The target is a DUF1364 domain-containing protein.

Target sequence: MSHYRNEKLRRAVASLPCQAEDCGIEGQTQASHSNQLRDGKGMGIKAHDYRLAALCVACHQQIDQGRDLSRSERQERWDEAHRRTIGLLFERGLVVVK

Starting nanobody sequence: QLQLVESGGGLVQPGGSLRLSCEASGFTVRLSPMYWYRQAPGKQRELVAFIFGGGITGYADSVKGRFTISRDNAKNTVYLQMNSLRPEDTAIYYCAKHKKRGYVIISYWGKGTPVTVSS

Co-folded model of the target and the binder:
Amino acid sequence: MSHYRNEKLRRAVASLPCQAEDCGIEGQTQASHSNQLRDGKGMGIKAHDYRLAALCVACHQQIDQGRDLSRSERQERWDEAHRRTIGLLFERGLVVVK
Amino acid sequence: QLQLVESGGGLVQPGGSLRLSCEASGFTVRLSPMYWYRQAPGKQRELVAFIFGGGITGYADSVKGRFTISRDNAKNTVYLQMNSLRPEDTAIYYCAKHKKRGYVIISYWGKGTPVTVSS
């Protein structure tokens, strides 16, 4: 049982603009892992690298620390950013199927 | 259907204060990142401040410590408190919301509220 780790994939995700639904902030993005147990998240263990969203610092903080947002609101925001991230990785040719 | 209406601009002396309001309709400000921009004559529109759901805020370096963004979810309104105003703060101030449609960003703007800082 091992977690999927792929540094090239993390770098590719961090090269994308922020994929949060409503974000208009330009600048550095981070490869934000899922916080969900089903994606391999555990105590001190990040989720699999195939569960990443490209998020700027502010959007990442909102998902992790947005106290006025419910857990489901934060999860849905991350999930939508993840769906957008995956789409863009393929459209830009950063991920291909061999 | 989305509408943003700015108000509260005016003429003020250097060192003075103004509070701008942005009343939103067609969506709730509680869940949406909201933005204030400004555009001075002959310059590009620039981001001044933002407020995200959960109270996450940020400011342009030129206004840090002088401007405060906030919101009132019950009134569906975002505010920009501008203190210690300087002549270089003179601009039309715009409230904005951004929305991704596919992989394209669509932006909604109000008509703006002019602010003039002069002696």

All structures and outcomes here are computed predictions, not experimental measurements.

## Trial 1: K100Y

How does predicted affinity change with K100Y? It falls sharply, so the starting design remains the running best. In the binder's CDR3, K100 hydrogen-bonds to the backbone of target C18, A20 and C23 and rests against A20, E21 and R84. With tyrosine, no reliable binding pose emerges. Backbone carbonyls suit lysine's compact, charged tip, which an aromatic ring probably cannot imitate.

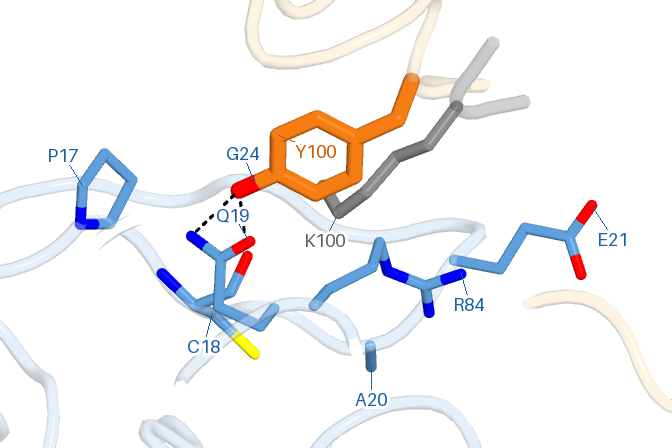
K100Y near target C18, A20, E21 and R84, with the old side chain gray, the new one orange and target residues blue. Here and below, any dashes link polar atoms that lie close in one sampled model; the text follows the consensus of the predictions, so the two can differ.

## Trial 2: L31F/G102T

What does L31F/G102T do to the modelled strength of the complex? It weakens it greatly. The backbones of binder L31 (CDR1) and G102 (CDR3) hydrogen-bond to target R77 and R84, respectively, whereas the variant cannot be placed with confidence. Added bulk may disturb either bond, but neither substitution can be singled out.

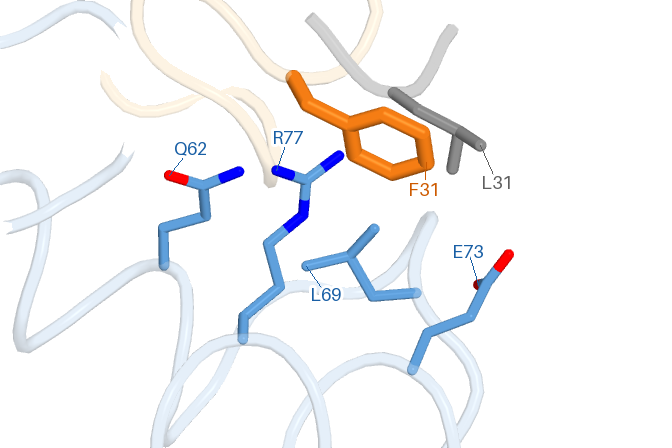
L31F near target Q62, L69, E73 and R77.

## Trial 3: Y35M

Does Y35M give the target a stronger predicted partner than the running best? No, a much weaker one. Y35 in CDR1 hydrogen-bonds to the backbone of target D22 and G24 and lies against G24. Methionine has neither the ring nor the hydroxyl, which may be why the variant finds no convincing fit.

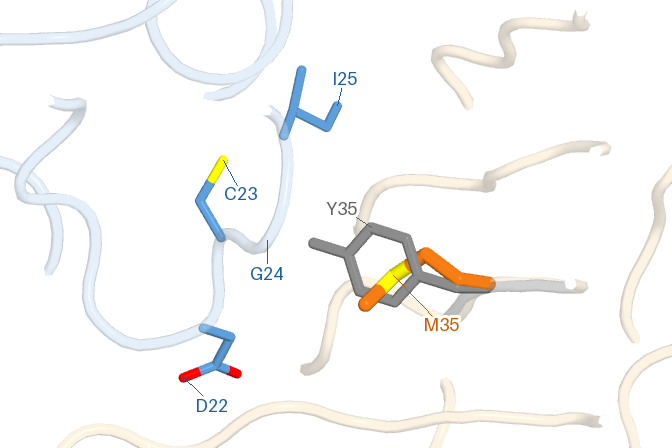
Y35M overlaid on the earlier pose, beside target D22, G24 and I25.

## Trial 4: R30N

Should R30N be considered a gain-of-binding variant? No, it is predicted to lose binding. R30 in CDR1 forms a salt bridge with target E73 and a hydrogen bond to the D68 backbone. Asparagine, shorter and uncharged, probably cannot supply the same links, and the pose becomes uncertain.

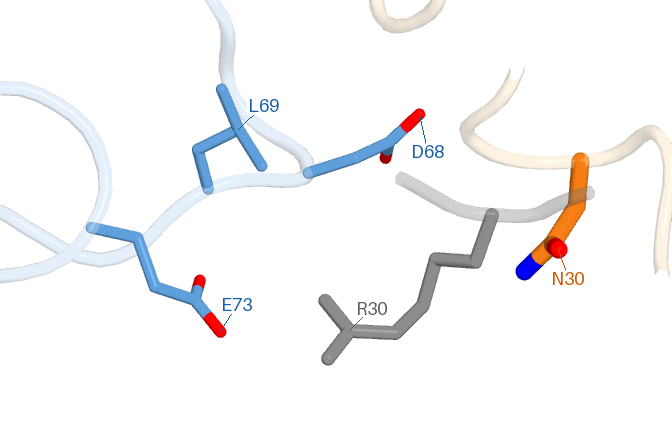
R30N beside target D68, L69 and E73.

## Trial 5: H98I/K100W

Is the computed effect of H98I/K100W on affinity positive, negative or null? Strongly negative. In CDR3, H98 sits against target G24, while K100 bonds to the backbone of the same target loop. The variant has no dependable pose. Losing the lysine is a plausible cause, given K100Y, though H98I may also contribute.

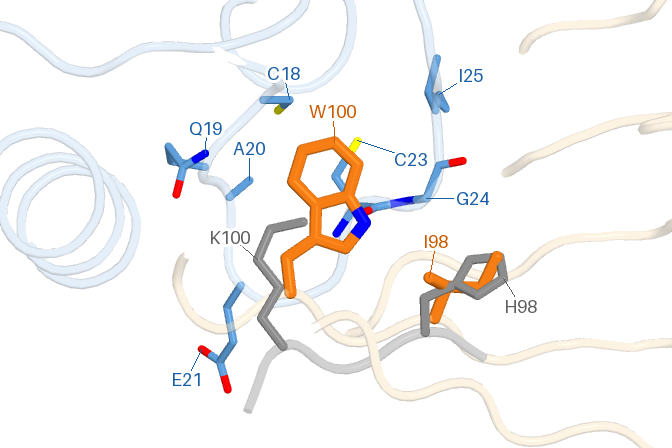
H98I/K100W overlaid on the earlier pose, near target C18, A20, E21 and G24.

## Trial 6: S32W

Would S32W bind the target any differently from the running best? Yes, it is expected to bind far more weakly. S32 in CDR1 only grazes target D22, yet tryptophan leaves the complex without a clear arrangement. So faint a contact does not explain the loss; there may simply be no room for the large indole.

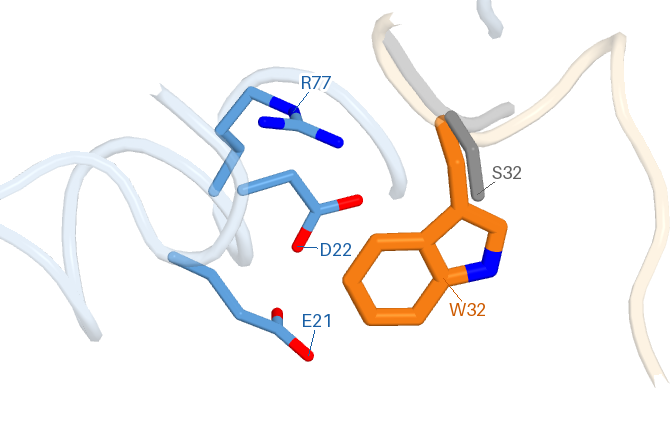
S32W overlaid on the earlier pose, near target E21, D22 and R77.

## Trial 7: I105L

What happens to predicted affinity with I105L? It rises, and I105L is carried forward in the running best. I105 in CDR3 just brushes target C23, whereas leucine settles against G24. The side chains are equal in size, so moving the branch farther from the backbone seems to suit the contour of this target loop.

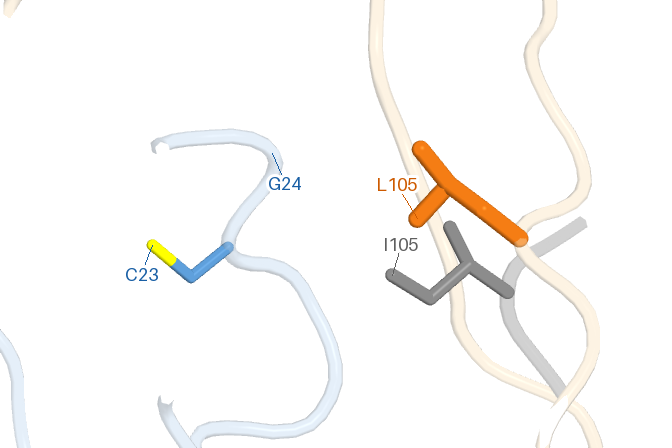
I105L beside target C23 and G24.

## Trial 8: F52H

What does F52H do to the predicted strength of the complex? It weakens it. F52 in CDR2 nestles against target I25 and the helical residues A58, C59 and Q62. Histidine keeps only the A58 contact, suggesting that a smaller, more polar ring covers this largely nonpolar patch poorly.

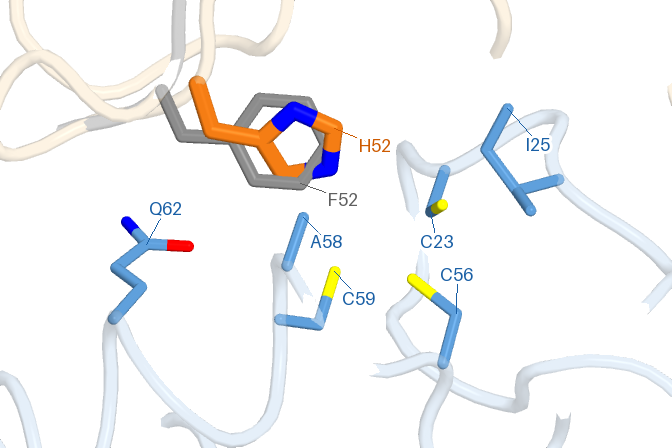
F52H among target I25, A58, C59 and Q62.

## Trial 9: K100R

Could K100R give the target a stronger partner than the running best? No, the prediction is a weaker one. Arginine preserves this CDR3 position's contacts with target C18, E21 and R84 but loses the hydrogen bonds to the A20 and C23 backbone. Positive charge alone appears insufficient: the flat guanidinium probably fits these carbonyls less well than lysine's ammonium group.

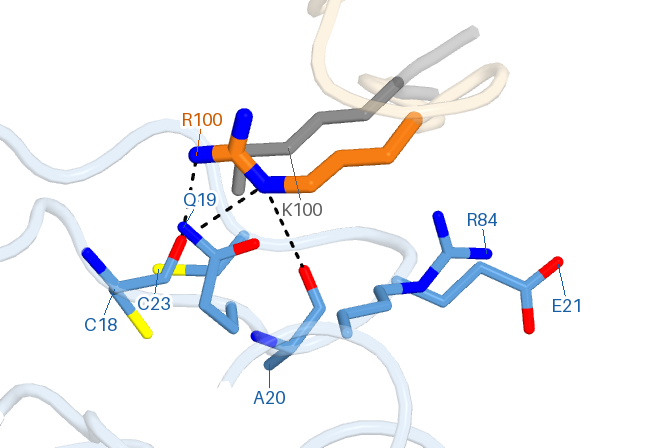
K100R among target C18, A20, E21, C23 and R84.

## Trial 10: F50I

Does F50I count as a gain-of-binding variant? No, it loses heavily in predicted binding. F50 in CDR2 presses against target I25 and A58, and with isoleucine no trustworthy pose is found. Both residues are hydrophobic, so the ring's reach and flat face are likely what matter.

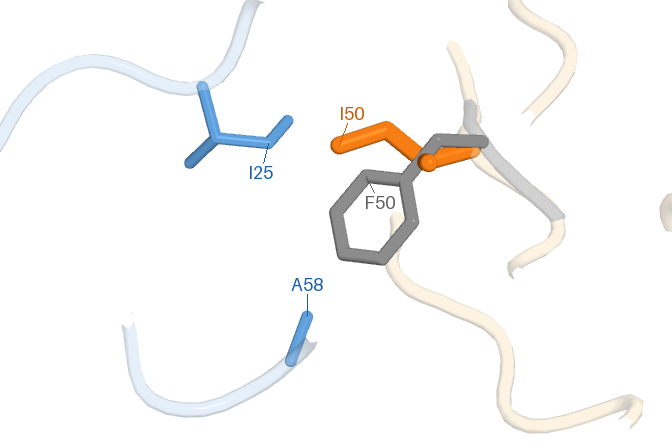
F50I overlaid on the earlier pose, beside target I25 and A58.

## Trial 11: I56T/H98G

Is the effect of I56T/H98G on predicted affinity positive, negative or null? Negative, by a wide margin. I56 in CDR2 lies along target A58, Q61 and Q62, and H98 in CDR3 covers target G24. The variant's placement is unresolved. Both substitutions remove packing surface, and either or both could be responsible.

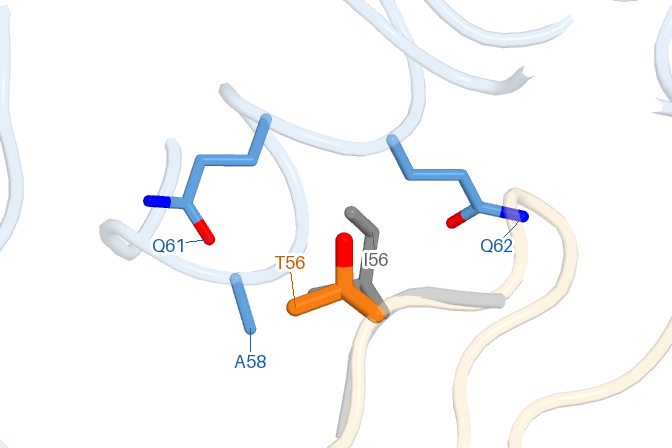
I56T overlaid on the earlier pose, near target A58, Q61 and Q62.

## Trial 12: P33Y

Would P33Y bind any differently from the running best? Yes, more weakly, as modelled. P33 in CDR1 touches target D22. Tyrosine also reaches C23, C59 and Q62, hydrogen-bonding to the last, and binder K97 gains a salt bridge with target D22. However, binder F52 loses its packing against target Q62, as does binder K100 against target R84. The large ring may cost its neighbours more than it adds.

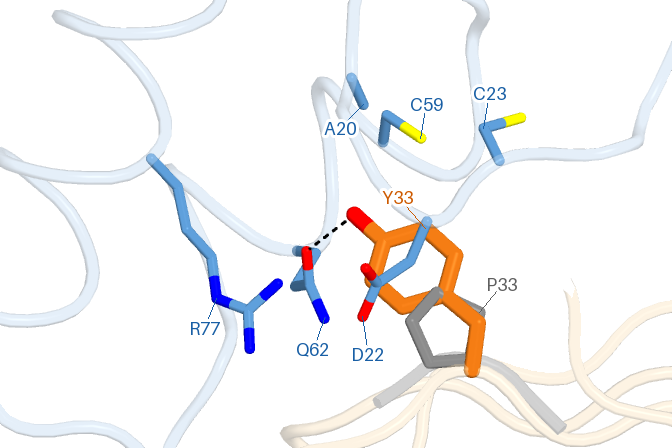
P33Y among target D22, C23, C59 and Q62.

## Trial 13: L105F

How does predicted affinity respond to L105F? It falls steeply. L105 in CDR3 fits against target G24, but phenylalanine yields no credible pose. Packing against a glycine means approaching the backbone closely, and this space probably accommodates an aliphatic chain better than a larger, rigid ring.

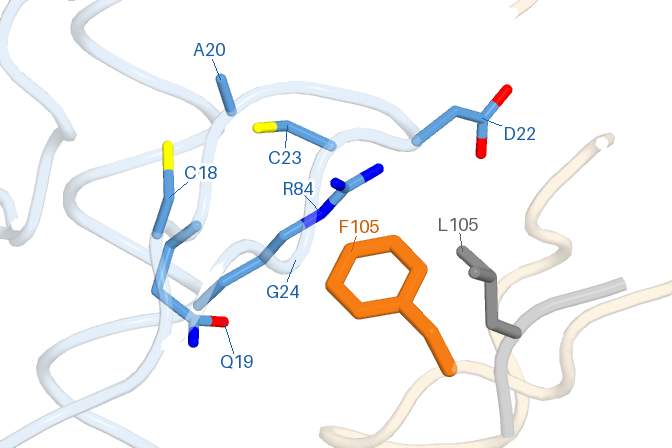
L105F near target C18, C23 and G24.

## Trial 14: Y35G

What does Y35G do to the computed strength of the complex? It weakens it severely. In the running best, Y35 of CDR1 hydrogen-bonds to the backbone of target D22 and G24 and leans on I25. Glycine removes the side chain, and the binding mode becomes unclear. Together with Y35M, this suggests a need for a hydroxyl held out on a rigid ring.

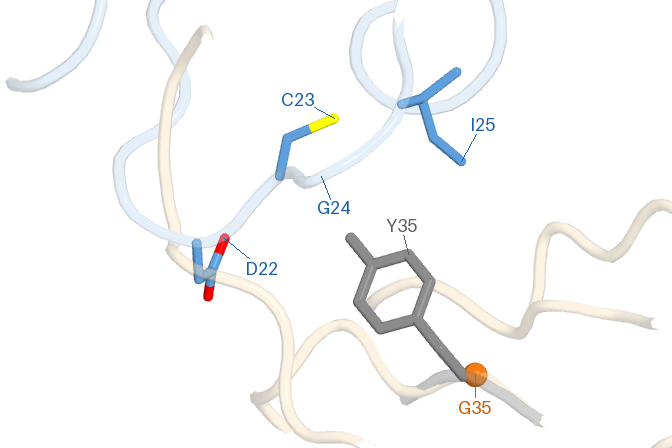
Y35G overlaid on the earlier pose, beside target D22, G24 and I25.

## Trial 15: P33N/G53I

Does P33N/G53I offer the target a stronger predicted partner than the running best? Yes, a stronger one, and both substitutions join I105L. In CDR1, N33 keeps proline's contact with target D22 and adds hydrogen bonds to D22 and Q62. In CDR2, I53 retains glycine's backbone hydrogen bond to target Q62 and adds hydrophobic contact with L69.

There are costs. Binder R30 loses its salt bridge to target E73, binder L31 its bond to target R77, and binder I56 its contact with target A58. Binder K100 also comes close to the like charge of target R84. The new contacts apparently outweigh all this, though neither substitution can be credited alone.

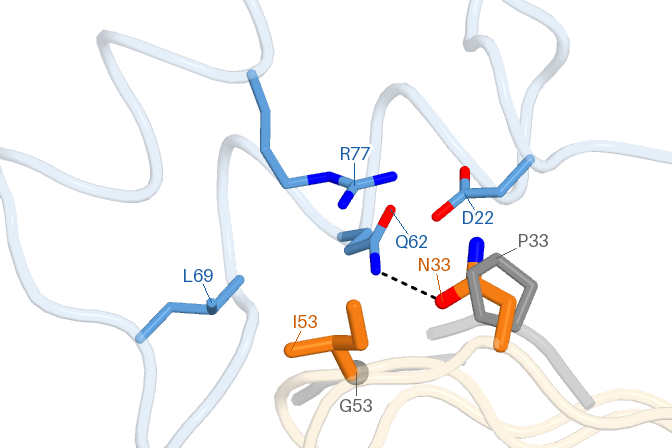
P33N/G53I near target D22, Q62, L69 and R77.

## Trial 16: F52L/K100R

Should F52L/K100R be called a gain-of-binding variant? No, it is expected to lose binding. In CDR2, L52 still meets target A58 and Q62 but no longer I25 or C59. In CDR3, R100 picks up target Q19 and avoids the close like-charge approach to R84, but loses the C23 backbone bond.

Binder H98 and Y103 gain contact with target C23 and G87, respectively. Meanwhile, hydrogen bonds vanish from binder Y35 to target G24, and from binder G102 and Y103 to target R84. K100R was unfavorable alone, while the share due to F52L is unknown.

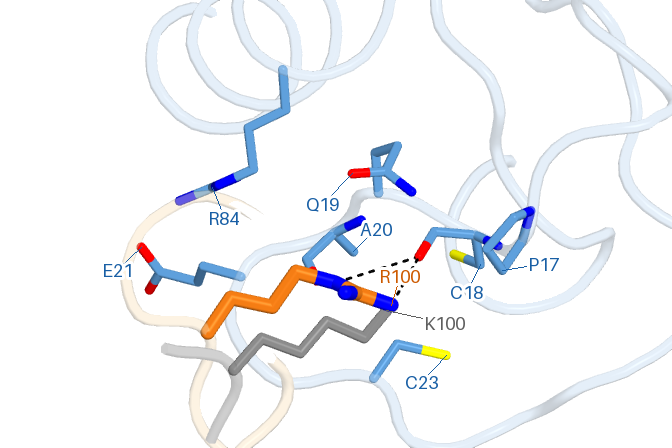
K100R near target C18, Q19, A20, E21 and R84.

## Trial 17: G55Q

Is the modelled effect of G55Q on affinity positive, negative or null? Positive, so G55Q enters the running best. G55 in CDR2 makes no consistent contact with the target, whereas glutamine lies against target R67. A long, neutral, polar side chain plausibly adds surface beside this arginine without repelling it.

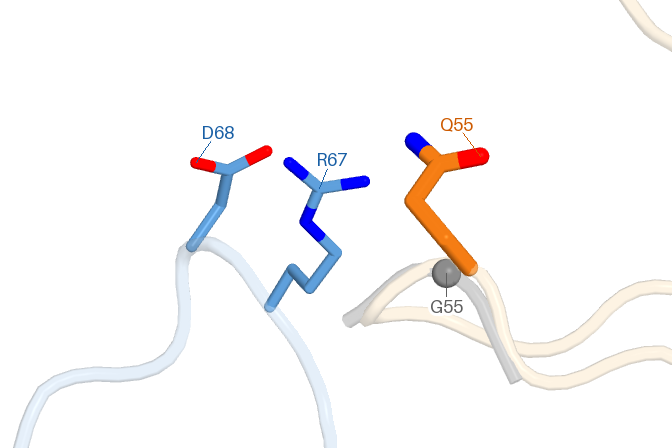
G55Q beside target R67 and D68.

## Trial 18: I53L

Would I53L bind any differently from the running best? No, predicted binding is essentially unchanged, and I53 stays. Either CDR2 residue hydrogen-bonds through its backbone to target Q62 and rests on L69. This hydrophobic contact seems indifferent to where the side chain branches.

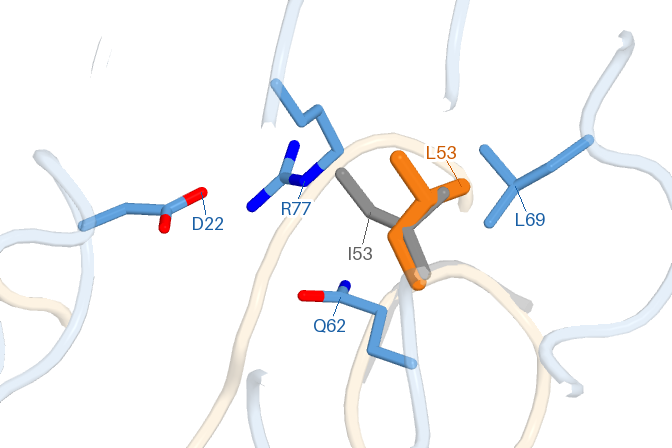
I53L near target Q62 and L69.

## Trial 19: G54R

What change in predicted affinity follows G54R? It falls a long way. G54 in CDR2 shares a backbone-to-backbone hydrogen bond with target R67, and the arginine variant has no well-defined pose. The loop may need a conformation that favors glycine, or the added bulk and charge may conflict with target R67.

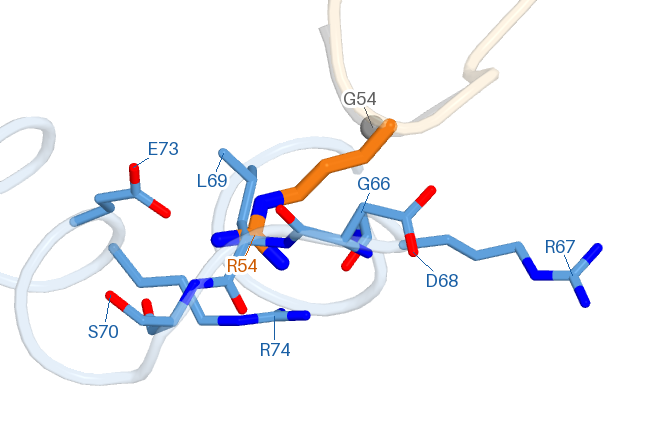
G54R overlaid on the earlier pose, near target G66, R67, D68 and L69.

## The best design and what the target wants

The best design overall is P33N/G53I/G55Q/I105L. It is predicted to bind far better than the start, with a confidently modelled interface.

Final sequence: QLQLVESGGGLVQPGGSLRLSCEASGFTVRLSNMYWYRQAPGKQRELVAFIFIGQITGYADSVKGRFTISRDNAKNTVYLQMNSLRPEDTAIYYCAKHKKRGYVLISYWGKGTPVTVSS

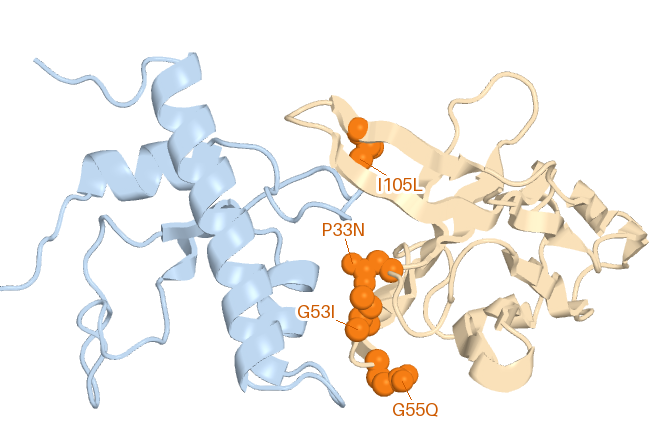
The whole final complex, with the target pale blue, the binder pale orange and side chains that differ from the start as orange spheres.

The predictions favor a binder that grips the backbone of the target loop from C18 to I25. On the binder, that means lysine at 100 and tyrosine at 35 for hydrogen bonds, with H98 and L105 against target G24. Phenylalanines at binder positions 50 and 52 cover the patch around target I25 and A58. Binder I56 lies along target Q61 and Q62, while binder G102 and Y103 engage the helix bearing target R84, although none of these is tested alone.

Around this core, the predictions favor a small polar residue at binder position 33 paired with isoleucine or leucine at 53, then glycine at 54 and glutamine at 55. They disfavor large aromatic rings at 32, 33, 100 and 105, smaller side chains at 35, 50 and 52, and arginine at 54. Even exchanging lysine for arginine at 100 lowers predicted affinity, suggesting that this target rewards precise shape as well as suitable chemistry.